Edits to a minibinder against a VOC domain-containing protein

The target is a VOC domain-containing protein from leotiomyceta.

Target sequence: MLRIRSPEASLRFYNDFLGLHTIFVFNTGPWTIYYLGPRDVGIADLGTSKGLLELYHIPPKQGDKEPSKPYRNGNETDAHGPGFGHLGFTVPDVKEVLERAKEFGYEIIKPLGESQAHQYGVEGLEEGMVSEGRDVVEGYKFVFRQLAFLKDPDGYWVEIVPQKVESPPSPDT

Starting binder sequence: MPLFHVVHAGVHPPDDDGDRFAELELEAPDGSKATAEMAIPADATDEEVDDDADVILDFLNRR

Backbone model:
Amino acid sequence: MLRIRSPEASLRFYNDFLGLHTIFVFNTGPWTIYYLGPRDVGIADLGTSKGLLELYHIPPKQGDKEPSKPYRNGNETDAHGPGFGHLGFTVPDVKEVLERAKEFGYEIIKPLGESQAHQYGVEGLEEGMVSEGRDVVEGYKFVFRQLAFLKDPDGYWVEIVPQKVESPPSPDT
Amino acid sequence: MPLFHVVHAGVHPPDDDGDRFAELELEAPDGSKATAEMAIPADATDEEVDDDADVILDFLNRR
Repeated sequence: MLRIRSPEASLRFYNDFLGLHTIFVFNTGPWTIYYLGPRDVGIADLGTSKGLLELYHIPPKQGDKEPSKPYRNGNETDAHGPGFGHLGFTVPDVKEVLERAKEFGYEIIKPLGESQAHQYGVEGLEEGMVSEGRDVVEGYKFVFRQLAFLKDPDGYWVEIVPQKVESPPSPDT
Repeated sequence: MPLFHVVHAGVHPPDDDGDRFAELELEAPDGSKATAEMAIPADATDEEVDDDADVILDFLNRR
């Protein structure tokens, strides 16, 4: 479940851009929950479906433009370090998704082809760890360059993963 | 006991994009009220809407 500022903005990102759909919306009075899933998941599939996304919206008080407490950015770190990593979405073609991200006006945090996870603050790998010889294995870097990362409207990181990830060559077993 | 039960179901015609929704009015045993909106097929029958509403109730009441 993710807390969101604007249902319109989040539904544009996850439905219009990433190709999910709204299965149902549950309004409890003080908050509204949007249940999203793949377009082939309907009401009948709720009990057995995987990969459902819940978006949680607390509207501001009537007459206010903002909540009484400000929303924290999704991947904002504090003095205790990072908590939330990212969501992952599998797609047929990552390059096509990144082209549409530019058309929609979405930020690309990490483009295709970049292999240095520590430069993007992902996976908890830090520059100091790399300097100490605690870098990731080359097989991970091979996979990592096939991935991309975006921000959603609330600043949550979203990993775009190809449905067919190429494995590194393995000369030995 | 179920946490919610359906008090009323209102079915909307398909919108300009062909998307169709049903609205549920829900009530808890303590008289608390909630609403849900669910995506339904453009050609959904009233019986199919009632079946889908039962699935939503089971999903919400599973915890």

All structures and changes in binding reported here are computed predictions, not measurements.

In the D17F candidate, the binder's predicted hold on the target is about the same. Binder position 17 lies in a loop, where neither aspartate nor phenylalanine keeps a contact with the target. The added ring apparently has nothing to pack against, and the starting design remains the current lead.

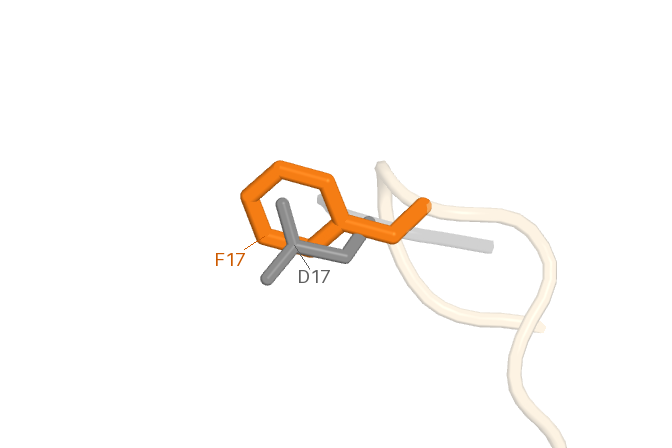
The D17F site, with the old side chain gray and the new one orange; target residues, blue in close-ups, are too distant to appear. Only one of the repeated predictions is pictured each time, with dashes for its possible hydrogen bonds; the text goes by what most predictions agree on, which may be fewer bonds.

The A36F candidate has computed binding on par with that of the current lead. On the binder's third strand, A36 only grazes target V25 and F26, whereas phenylalanine rests against target F24, F26 and I43. However, binder I56 loses target F24, and binder F59 loses target F24 and Y35. The ring seems to trade old packing for new, and the edit is not kept.

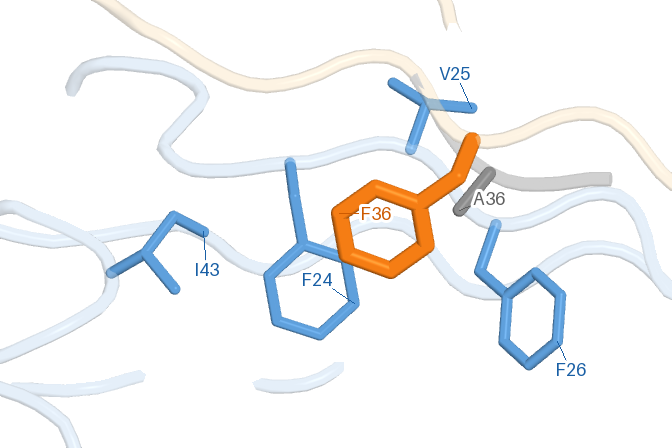
A36F with target F24, V25, F26 and I43.

F59Y keeps predicted affinity essentially unchanged. From the binder's helix, F59 reaches target F24, Y35, L46 and L52, and tyrosine retains all of these but L52. This hydrophobic patch appears to accept either aromatic ring, with no evident benefit from the hydroxyl. The current lead keeps F59.

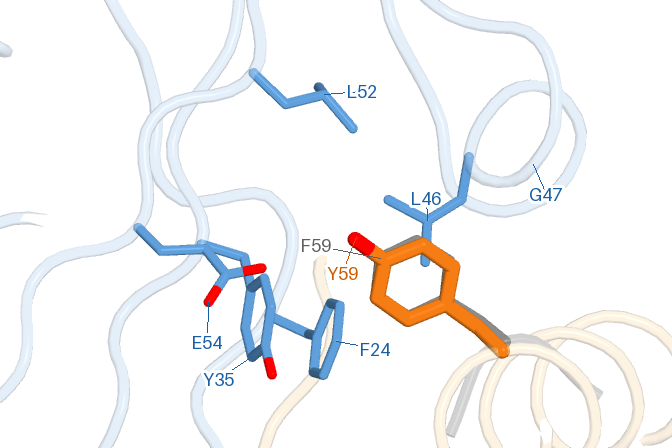
F59Y with target F24, Y35, L46, G47, L52 and E54.

M38A strengthens the modelled interaction with the target. Methionine on the binder's third strand lies against target I43, while alanine contacts target F24 instead. A shorter side chain may let the strand settle more comfortably against the target, although the exchange of contacts does not establish this. The candidate becomes the current lead.

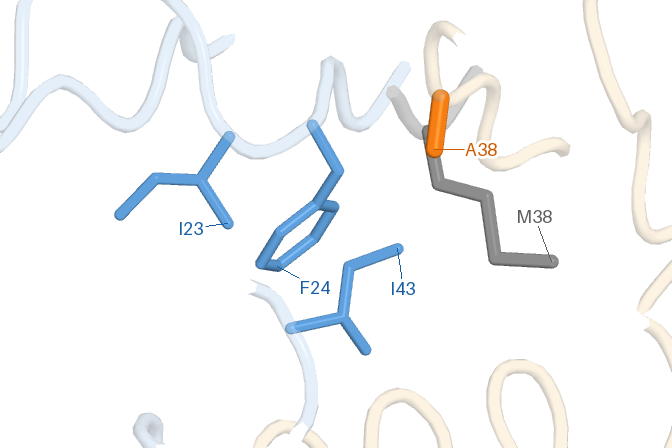
M38A with target I23, F24 and I43.

E37Y/V55W weakens predicted affinity for the target. In the current lead, strand residue E37 makes a backbone hydrogen bond with target V25, and helix residue V55 touches target I43 and L46. The candidate has no reliable bound structure from which to read new contacts. Tryptophan may be too bulky for the space valine fills, but its effect cannot be separated from that of the tyrosine. Both edits are dropped.

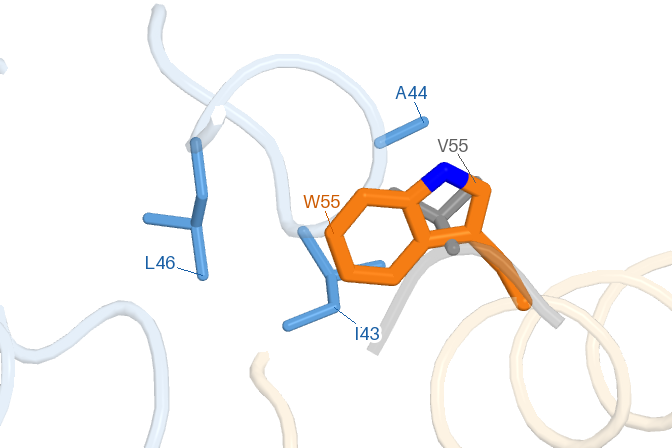
V55W with target I43, A44 and L46.

For D52L/L60I, the prediction is reduced binding. Both positions are on the binder's helix, where D52 meets target I43 and L60 meets target F24 and F26. The edited binder cannot be placed on the target with confidence, so the contacts neither explain the loss nor assign it to either edit. The current lead still carries only M38A.

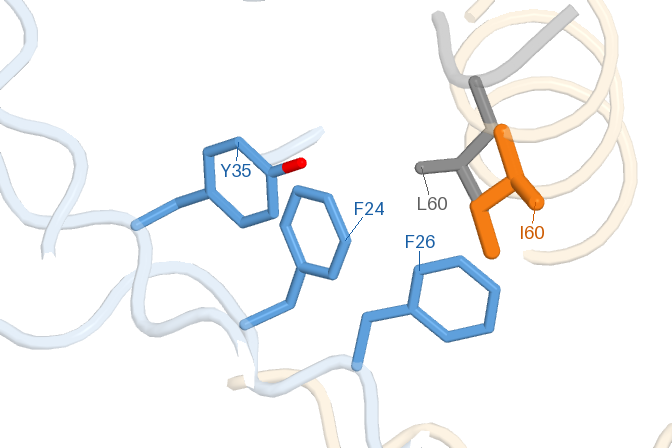
L60I with target F24, F26 and Y35.

In the L26T/I56L/F59V/L60V candidate, the binder's hold on the target is expected to be far weaker. Before the edits, L26 on the binder's second strand only brushes target F26, while helix residues I56, F59 and L60 together cover target F24, F26, Y35, I43, L46 and L52. No dependable bound arrangement emerges afterward. The valines plausibly remove too much hydrophobic bulk and may suit the helix less well, but no single edit is isolated. None is carried forward.

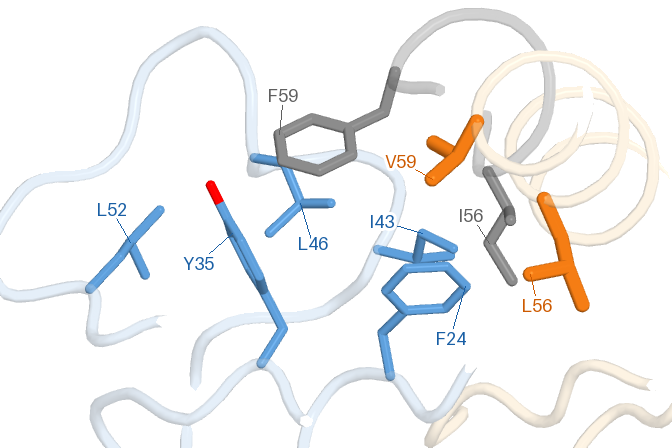
F59V and I56L with target F24, Y35, I43, L46 and L52.

The F4Y/A39L/L60I candidate has stronger computed binding than the current lead. Binder loop residue 4 stays against target F26, strand residue 39 has no persistent contact before or after, and helix residue 60 still touches target F24 and F26. These unchanged contacts do not explain the gain, which belongs to the set as a whole. Since L60I also appears in a weaker candidate, its own contribution is uncertain. All three edits enter the current lead.

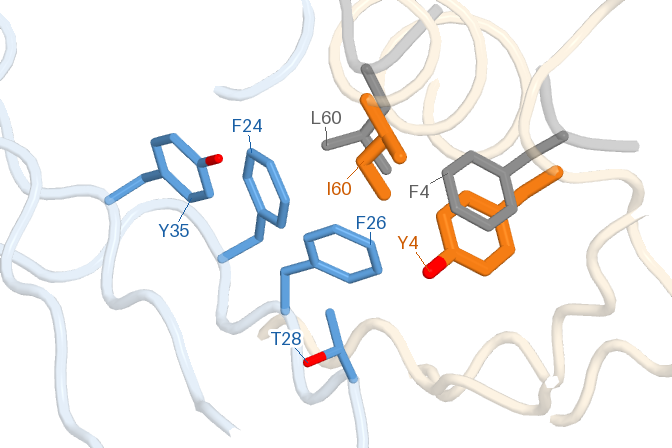
L60I and F4Y with target F24, F26, T28 and Y35.

F59I/I60L sharply lowers predicted affinity. In the current lead's helix, F59 contacts target F24, Y35, L46 and L52, and I60 contacts target F24 and F26. The candidate yields no trustworthy complex for comparison. Because I60L restores the starting residue, loss of the aromatic ring at binder position 59 is a plausible cause, though the pair does not prove it. Neither edit is kept.

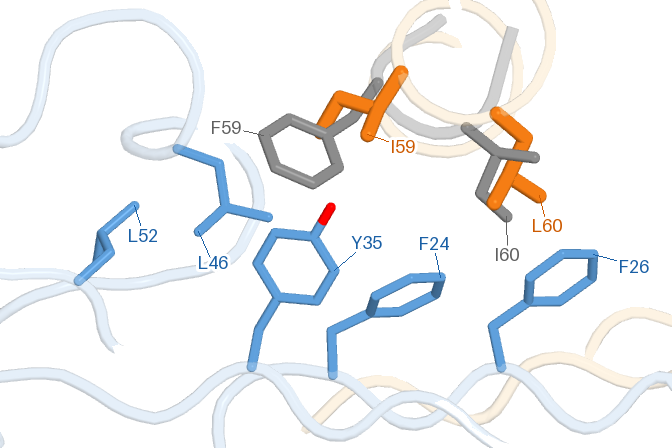
F59I and I60L with target F24, F26, Y35, L46 and L52.

F59L alone shows reduced binding in the prediction. Leucine on the binder's helix touches target F24 and I43, giving up the ring's contacts with target Y35, L46 and L52. Binder V55 also loses target L46, and binder A38 shifts from target F24 to I43. A salt bridge appears between binder D19 and target R39, as does a backbone hydrogen bond between binder L39 and target I23. These apparently do not make up for the broad packing of the ring, and F59 stays.

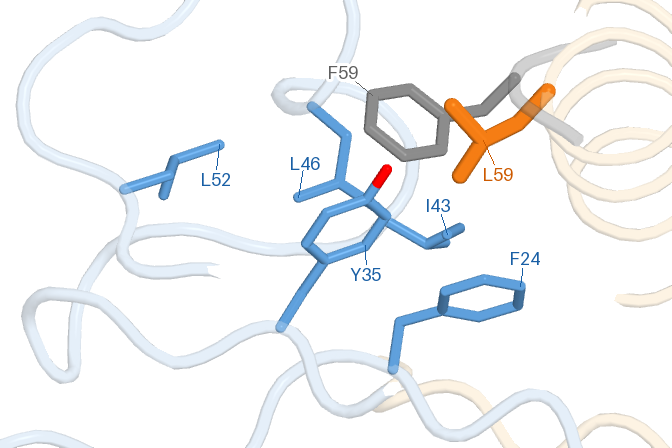
F59L with target F24, Y35, I43, L46 and L52.

E37D/V55I/I56L/R63M strengthens the modelled interaction. On the binder's third strand, D37 preserves the backbone hydrogen bond with target V25, which needs no particular side chain. In the helix, I55 keeps target I43 and exchanges target L46 for A44, while L56 retains target F24 and I43. At the binder's terminus, M63 reaches target F24 and I33, where arginine has no lasting contact.

Elsewhere, binder L39 gains packing with target H21 and a backbone hydrogen bond with target I23, and binder A38 moves from target F24 to I43. Binder F59 loses target L52, and binder I60 loses target F24. Longer strand pairing and new nonpolar contacts may outweigh those losses, but the credit cannot be divided among the edits. All four pass into the current lead.

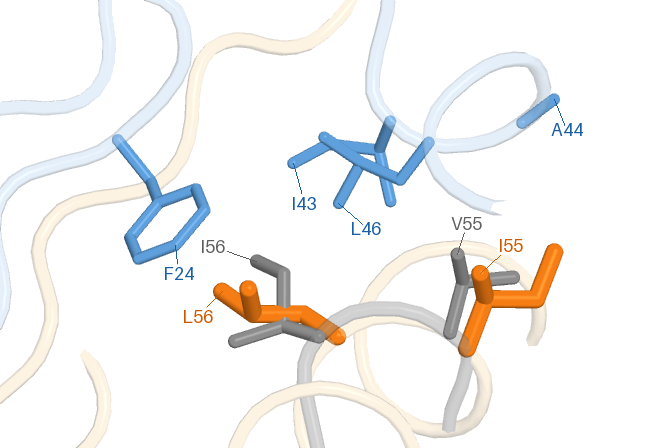
I56L and V55I with target F24, I43, A44 and L46.

For K33T/L56F, predicted affinity falls. Binder strand position 33 only skims target T28 with either side chain, and phenylalanine at helix position 56 meets target F24 and I43, as leucine does. Binder I55 loses target I43, which instead packs with binder I40 and forms a backbone hydrogen bond with binder L39. Binder I60 regains target F24. The rearrangement suggests that the larger ring disturbs the fit, although K33T may contribute. Both edits are set aside.

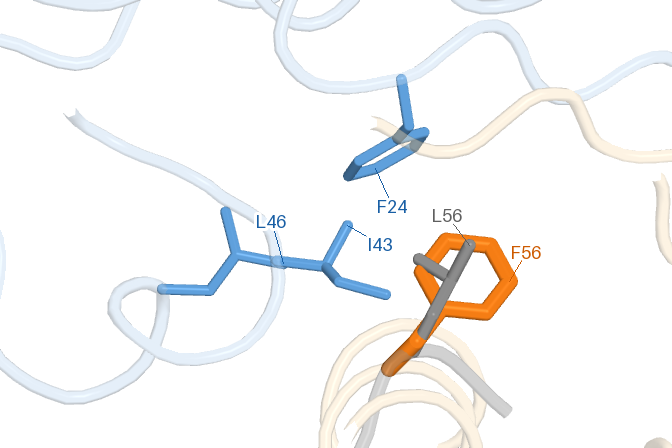
L56F with target F24, I43 and L46.

In the D52L/L57M candidate, the binder's predicted hold on the target is stronger. Helix position 52 still lies against target I43, now with a nonpolar side chain in place of a charged one. Binder position 57 has no stable target contact in either form, and binder I60 recovers target F24. Leucine is chemically a better neighbor for isoleucine, but D52L also occurs in the weaker D52L/L60I candidate, so any benefit may depend on the surrounding sequence. The pair joins the current lead.

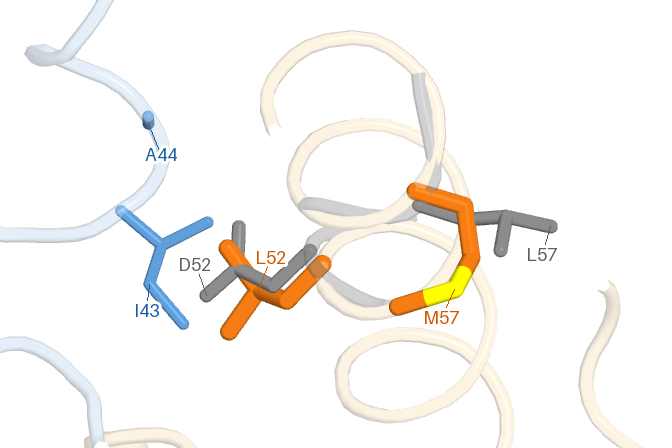
D52L and L57M with target I43 and A44.

The D17F/A42P candidate has computed binding roughly level with that of the current lead. Both positions lie in binder loops, and neither engages the target consistently before or after the edits. That probably accounts for the lack of effect, and the pair is not adopted.

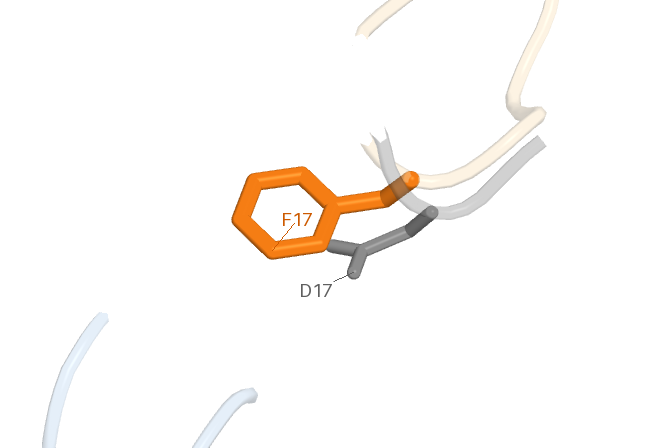
The D17F site, with no target residue near enough to be drawn.

Y4E/L52K/F59S greatly lowers predicted affinity. In the current lead, loop residue Y4 rests on target F26, while helix residue L52 covers target I43 and F59 covers target F24, Y35 and L46. The candidate's position on the target is too uncertain to give new contacts. Charged or small polar side chains are likely poor partners for these hydrophobic surfaces, though their separate effects are unknown. The current lead stands.

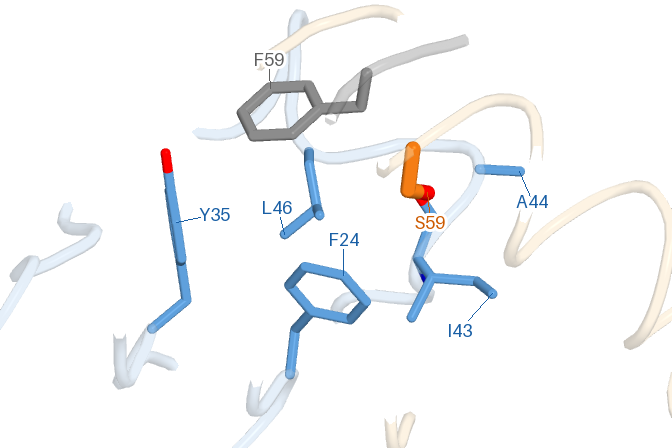
F59S with target F24, Y35, I43, A44 and L46.

F59L, applied to this current lead, shows greatly reduced binding in the prediction. Leucine on the helix keeps target F24 but loses target Y35 and L46, and binder L26 loses its packing with target F26. The direction matches the earlier F59L result, supporting the inference that this site needs the reach and flat face of an aromatic ring. The edit is not kept.

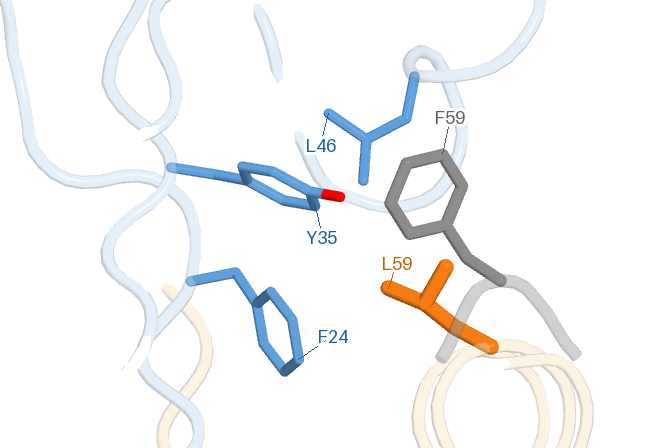
F59L with target F24, Y35 and L46.

The best design overall is F4Y/E37D/M38A/A39L/D52L/V55I/I56L/L57M/L60I/R63M. Its predicted binding is far stronger than that of the starting design, and its interface is modelled with confidence.

Final binder sequence: MPLYHVVHAGVHPPDDDGDRFAELELEAPDGSKATADALIPADATDEEVDDLADILMDFINRM

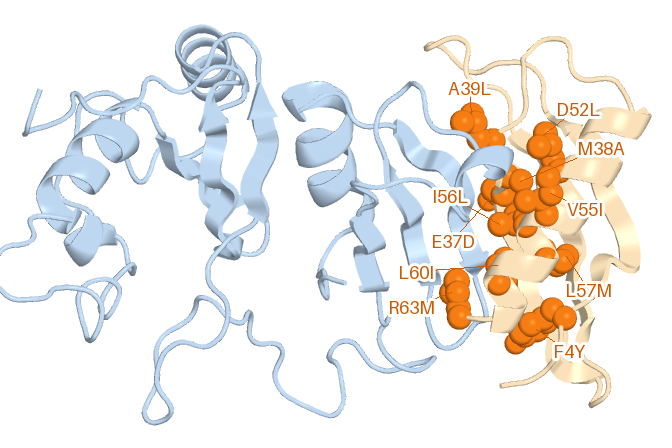
The final complex, with the target pale blue, the binder pale orange and side chains that differ from the start shown as orange spheres.

The predictions favor a binder that pairs a strand with the target's strand and lays a nonpolar helix face over the adjoining hydrophobic surface. Binder T35, D37 and L39 make backbone hydrogen bonds with target N27, V25 and I23, respectively, and L39 also packs against target H21 and I23. Within this binder strand, the small alanine is preferred to methionine at position 38, the only gain traced to a single edit.

On the helix, the clearest predicted preference is for an aromatic ring at binder position 59, facing target F24, Y35 and L46, with phenylalanine and tyrosine about equal. Medium-sized aliphatic side chains surround it, each adopted as part of a set: binder L52, I55 and L56 gather around target I43, L56 and I60 cover target F24, and I60 also reaches target F26. Binder M1, Y4 and L26 add further cover for target F26. Other contacts join binder F21 to target T22 and binder A34 to target T28, and binder D19 forms a salt bridge with target R39. The contacts of binder M63 do not persist in the final interface.

The predictions disfavor every tested candidate that lacks the ring at binder position 59. They also disfavor the combinations that put a bulky aromatic at position 55 or 56, or that replace several hydrophobic contacts with small or charged side chains. Adding a ring at binder position 36 or editing loop positions 17 and 42 brings no expected gain.